# Fitting a nanobody to a gluconate 2-dehydrogenase subunit 3-like protein

The target is a gluconate 2-dehydrogenase subunit 3-like protein from the Terrabacteria group: MALTDAQRAQLGAIADQLIPAGGGMPSASEAGVAGQYLDEVLTSLPDLGPALETALAAVDGLEPDAALAVLREDPAAWGVLTAVVPGAYFMNPAIRAAIGYPGLERRPIDASAEPDYLQDGLLDSVIARGPVFRPTPTD

The starting binder is a 117-residue nanobody: EVQLVESGGGLVQTGGSLRLSCTASGSILSLLYMGWYRQVPGTQYELVAGIYTLGETKYEDSVKGRFTISRDNAKNTLYLQMNSLKPEDTGMYYCAGLRLRDRRRSWGQGTQVTVSS

The two are predicted to dock like this:
Amino acid sequence: MALTDAQRAQLGAIADQLIPAGGGMPSASEAGVAGQYLDEVLTSLPDLGPALETALAAVDGLEPDAALAVLREDPAAWGVLTAVVPGAYFMNPAIRAAIGYPGLERRPIDASAEPDYLQDGLLDSVIARGPVFRPTPTD
Amino acid sequence: EVQLVESGGGLVQTGGSLRLSCTASGSILSLLYMGWYRQVPGTQYELVAGIYTLGETKYEDSVKGRFTISRDNAKNTLYLQMNSLKPEDTGMYYCAGLRLRDRRRSWGQGTQVTVSS
């Protein structure tokens, strides 16, 4: 599937509303969600390409936050967006490394609002801040 | 903020089956990764099964072939089908999901699974 450069820029901006930079993690566009990792997702799941084009056309000309608000209300558009954007984000090896594919984890039952720490900038960032439990693998 | 609520636990005999459900308060499509964890008394928590948004799955070795993780995006629900249950599967089972927006985990309250011999 061949998205235009304009459509890729549009997707990147919308994707950054879903996955903003923060907690030492890059935003969706910084992680290549509208670039090479989009291509990998669409190669693996080619039916998502036309669906993504349809969703982007429906919000053409809208600011990214307004575009996202429209897409949230359309189940088909929302489904494709939330498959492509997180899928492409996870395709990035740096993101996979930073998130850590869960194996044996020690799950603390603690509803603290922020995580205690990060071991490196992105190591264990998947257990970052908020009212969350923060599993910390010991292995 | 996504709230996760587990159900479907209970008492079952060896060889039996249970299906756990985990319902999210919002769209589960806002989660990058969802999984089931368990704590067996006297042991660490362990990942039982996980699923990413594009369908890639991972299973702990001792449950492969017996457990199946799946999700129903329309119902905002994650499932764990547990077949051929063994006493060592006894434990508290927790649903967890990694939030897209802040990349932090949300955890459920847990549901007890007890497998009698």

The site combines helices and loops. Target V41, L45, A83 and G87 form a small nonpolar patch, near a surface built from L18, I19, P86 and F90. Target I99 through L104 offers both side chains and backbone groups. At the start, the nanobody's CDR2 covers the small patch, CDR1 lies against target W78, T82, P86 and F90, and CDR3 reaches target I19 and its neighbors.

Nothing here has been measured: all structures and binding outcomes are computed. Residues are numbered sequentially along each chain, not by an antibody scheme. Each mutant is built from, and compared with, the best design so far, called the incumbent.

## CDR1 and CDR3 around target W78 and P20

Gain, loss or no change from S27M+R99E+R101V? A predicted loss. In the incumbent, S27 hydrogen-bonds to target W78, R101 bonds to the backbone of target Q17 and rests against P20, and R99 has no consistent partner. The mutant cannot be placed reliably on the target, so its contacts are unknown and no single substitution takes the blame.

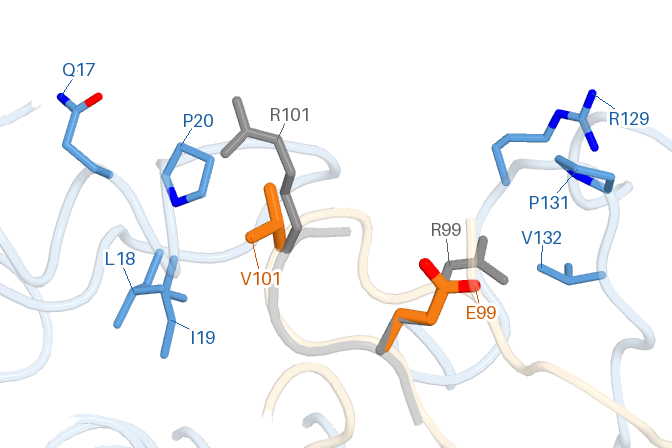
R101V and R99E are overlaid on the earlier pose near target Q17 and P20, with old side chains gray, new ones orange and target residues blue. In every panel, a dashed line is a polar contact in that particular model; some don't hold up in repeat predictions, and the text doesn't count them.

Would S27M alone bind more weakly than the incumbent, or more strongly? More weakly, the prediction says. Again, no dependable pose emerges. Methionine is longer than serine and lacks its hydroxyl, so it may give up the hydrogen bond to target W78. The starting design stays.

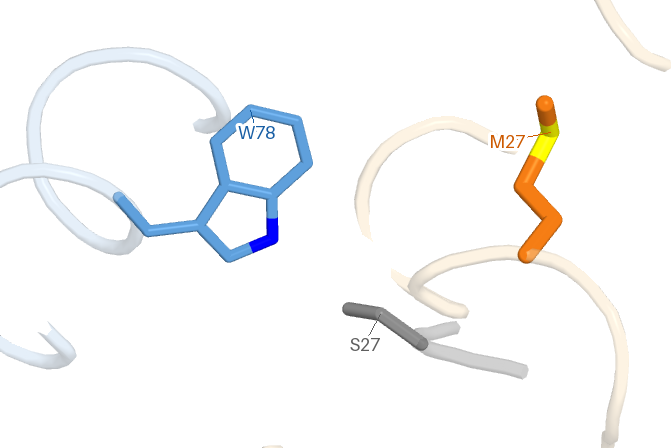
S27M is overlaid on the earlier pose beside target W78.

## CDR2 and CDR3 around target P86 and G87

Would you expect L54Y+L100F to loosen the binder's hold? Yes, the predicted hold loosens greatly. Binder L54 normally nestles against target V41, L45, A83 and G87, while L100 meets target I19 and P86. Aromatic rings may be too bulky for one or both spots, though the mutant's placement is too uncertain to show this.

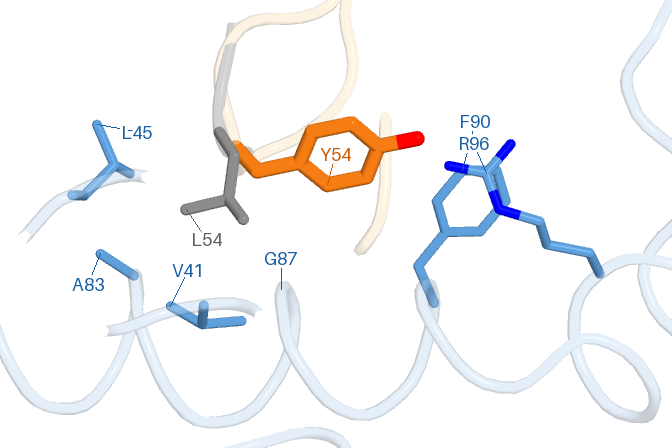
L54Y is superimposed on the earlier pose among target V41, L45, A83 and G87.

What is the expected outcome of L100M? Binding is likely improved, and this mutant becomes the incumbent. Methionine keeps leucine's contacts with target I19 and P86 and also reaches L18, plausibly because its unbranched chain is longer and more flexible. The binder shifts as well, bringing its Q44 against target P108 and breaking the salt bridge between its R105 and target E105.

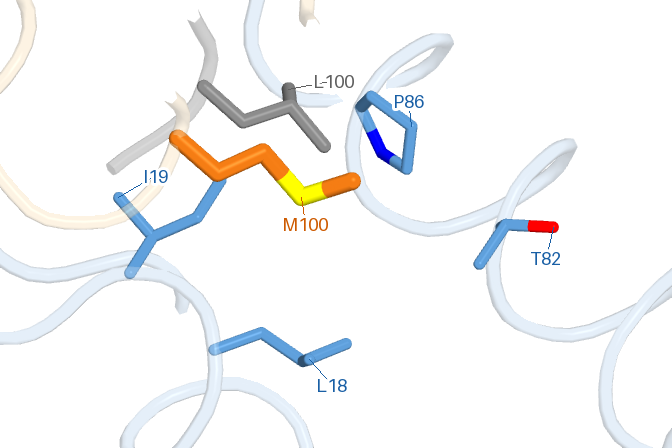
L100M is shown with target L18, I19, T82 and P86.

Does L54Q bring a gain, a loss or no change? A computed loss. Where leucine fits against target V41, L45, A83 and G87, glutamine only grazes A83 and G87 in a shifted pose. Its polar amide probably finds little on this greasy patch to repay the cost of leaving water. L54 stays.

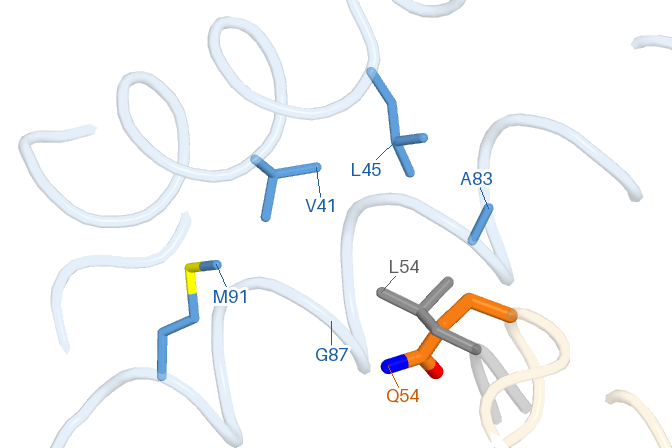
L54Q is shown with target V41, L45, A83 and G87.

## The surface around target F90 and I99

Would Y52L+R105Y bind more weakly than the incumbent, or more strongly? More strongly, by prediction, and both substitutions carry forward. Binder Y52 lies against target F90 and Y101; after a shift in pose, leucine keeps only F90. Binder R105 just brushes target P102, and tyrosine brushes both I99 and P102. These modest changes do not explain the gain, and neither substitution can be credited alone.

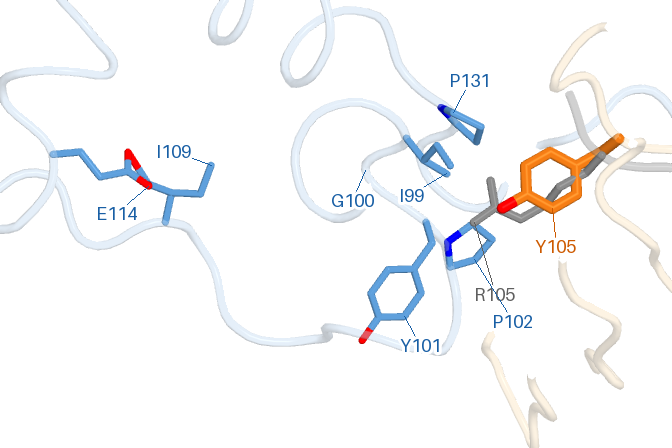
R105Y is shown near target I99, G100, Y101 and P102.

Should Y33L loosen the hold? No, the modelled hold is about the same. Leucine sits against target F90 as tyrosine does, suggesting that this contact needs no ring on the binder's side. The pose moves, and binder L98 loses touch with target F90. With no clear gain, the incumbent keeps Y33.

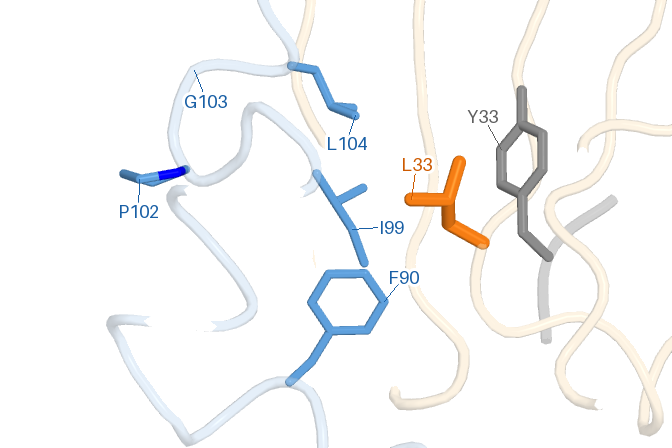
Y33L is shown with target F90, I99 and P102.

How is L98D expected to compare with the incumbent? Binding is likely much impaired. Leucine presses against target F90 and I99, whereas aspartate makes no lasting contact and the binder adopts a different pose. Burying a charge against nonpolar side chains is costly, which could explain why the original arrangement is abandoned.

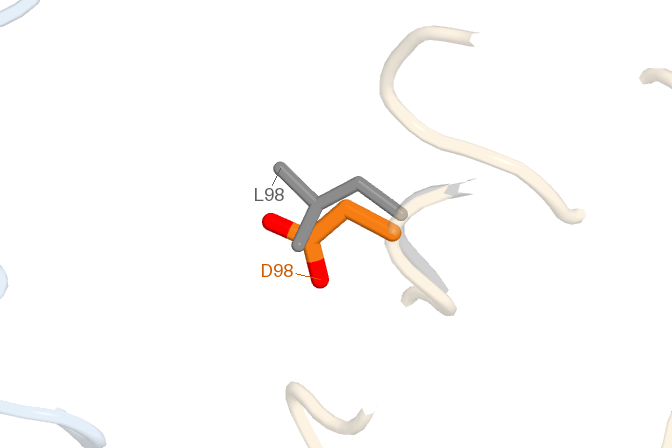
L98D is shown with the old binder laid onto the new pose.

Gain, loss or no change from L29S+Y33R? The prediction is a loss. Serine at binder position 29 still meets target T82. In a shifted pose, arginine at 33 retains target F90, adds G100 and Y101, and hydrogen-bonds to the I99 backbone. Extra contacts evidently do not guarantee a better design. Partly burying arginine's charge may cost more than they return, but the serine could also contribute.

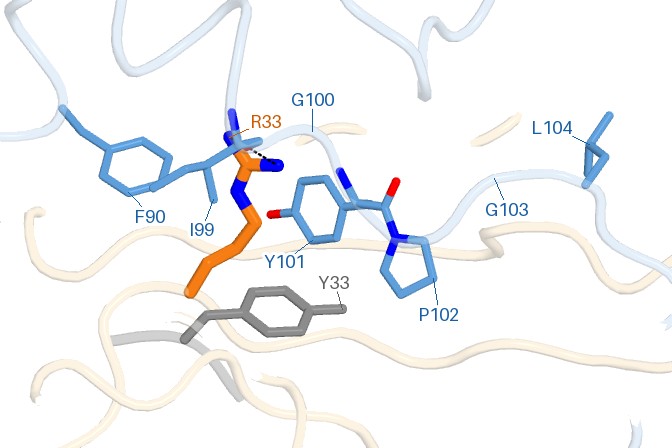
Y33R is shown with target F90, I99, G100 and Y101.

## From the target L45 patch to the Y101 loop

Would L54Y on its own bind more weakly or more strongly? More weakly, as modelled. The pose shifts, and tyrosine keeps target L45 and G87 but loses V41 and A83. Taken with the glutamine result, this suggests that the patch selects for shape as well as nonpolar character.

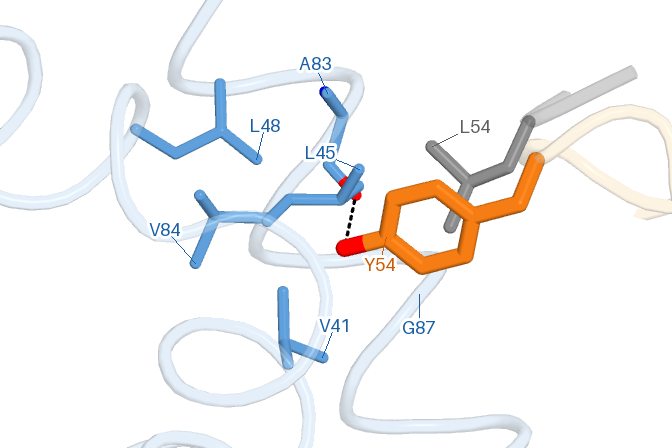
L54Y is shown with target V41, L45, A83 and G87.

Would you expect S30G+L31F+K58E to loosen the hold? No, it is predicted to tighten it, and all three substitutions join the incumbent. Binder positions 30 and 31 have no persistent target contact before or after. At 58, lysine leans on target L104, while glutamate lies against Y101 and P102 and hydrogen-bonds to the G103 backbone. As the pose adjusts, binder E56 gains contact with target Y101, and binder L98 leaves target F90.

A carboxylate can accept a hydrogen bond from a backbone NH, which lysine's side chain cannot. That makes K58E an appealing explanation, but the CDR1 substitutions might also help by reshaping their loop.

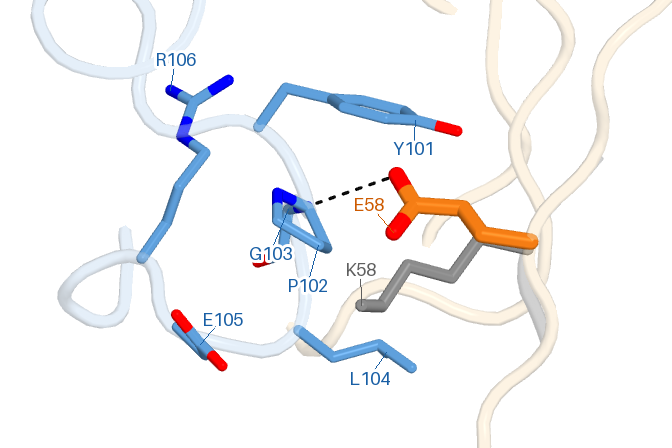
K58E is shown beside target Y101, P102, G103 and L104.

## The helical face around target L18, T82 and F90

What is the expected effect of the reversal M100L? Binding is likely far worse, so methionine stays. The pose shifts, yet leucine touches the same target residues, L18, I19 and P86. The contacts therefore do not account for the loss, although its direction agrees with the earlier gain from L100M.

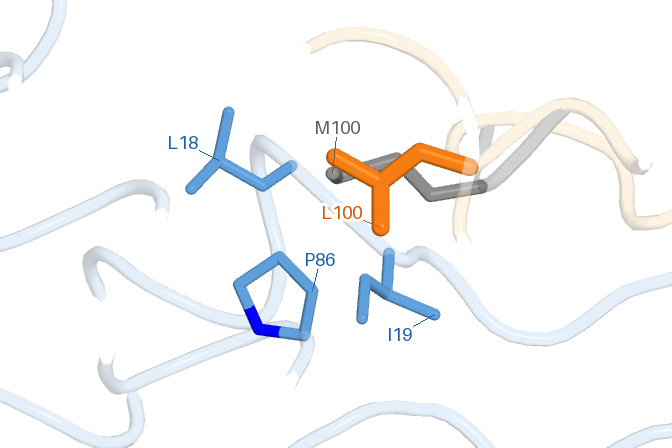
M100L is shown with target L18, I19 and P86.

Is L29N a gain, a loss or no change? Essentially no change in predicted binding. Asparagine preserves leucine's contact with target T82 and adds a hydrogen bond to it as the pose shifts. That bond may merely replace one that each partner could make with water. The incumbent retains L29.

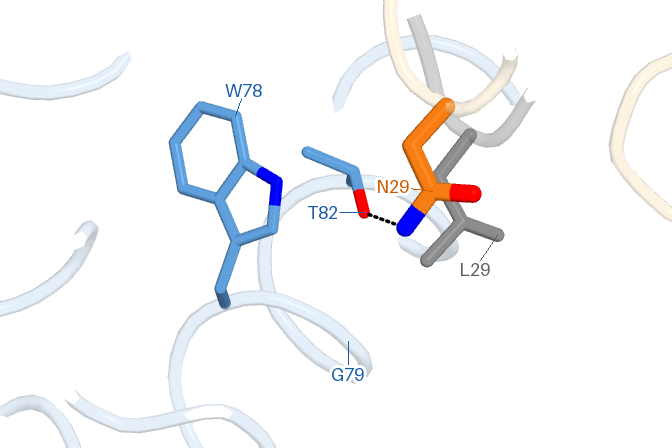
L29N is shown with target W78, G79 and T82.

Would L52D+S106A bind more weakly or more strongly? Probably neither; it is computed to be roughly equal and is not kept. In the incumbent, L52 now rests on both target F90 and Y101, whereas aspartate only skims F90. Binder position 106 has no stable contact either way.

The shifted pose lets binder T53 settle against target A83 and hydrogen-bond to the A83 and G87 backbones. Meanwhile, binder L47 leaves target G103 and L104, and binder E56 loses its salt bridge to target R96. These gains and losses may roughly cancel.

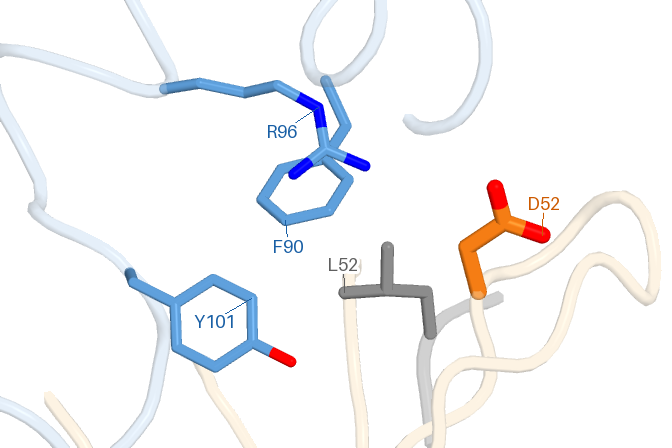
L52D is shown with target F90, R96 and Y101.

Would you expect L52V+L54V to loosen the hold? Yes, the predicted hold is much looser. Valine at binder position 52 keeps target F90 but loses Y101, and valine at 54 keeps target L45 and G87 but loses V41 and A83. The pose moves, also separating binder L32 from target F90. Valine is nonpolar but shorter than leucine, so it may lack the reach, though each position's share of the loss is unknown.

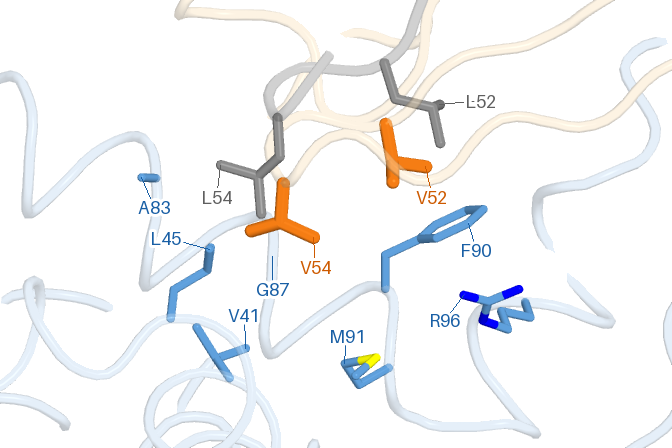
L52V and L54V are shown with target V41, L45, A83, G87 and F90.

## The whole interface

The best design overall carries S30G+L31F+Y52L+K58E+L100M+R105Y. It is predicted to bind far better than the starting nanobody, and its interface is modelled with confidence.

Its sequence is: EVQLVESGGGLVQTGGSLRLSCTASGSILGFLYMGWYRQVPGTQYELVAGILTLGETEYEDSVKGRFTISRDNAKNTLYLQMNSLKPEDTGMYYCAGLRMRDRRYSWGQGTQVTVSS

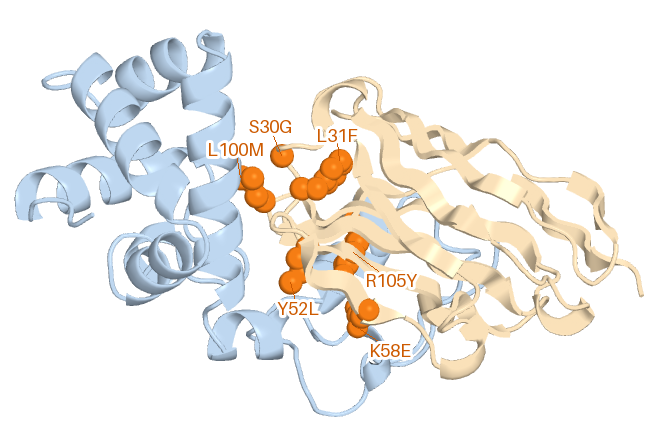
The final complex is shown with the target pale blue, the binder pale orange and the side chains that differ from the start as orange spheres.

What does this target want from a binder? The predictions favor well-fitted nonpolar side chains at three binder positions. Leucine at 54 suits the target's V41, L45, A83 and G87 patch, leucine at 98 meets target I99, and methionine at 100 spans target L18, I19 and P86. The methionine has the clearest support, since it beats leucine whichever way the swap is made.

Polar contacts surround these positions in the favored design. Binder E56 pairs with target R96, E58 bonds to the target G103 backbone, and R101 and R103 engage the target backbone at Q17, P20 and P26, although none of these is tested alone. S30G+L31F+K58E and Y52L+R105Y are supported only as groups. There is some freedom at binder 29 and 33, which accept asparagine and leucine respectively, and at 52, which accepts aspartate alongside S106A.

The predictions argue against glutamine or tyrosine at binder 54, aspartate at 98, leucine at 100, valines at both 52 and 54 and, at least in the starting design, methionine at 27.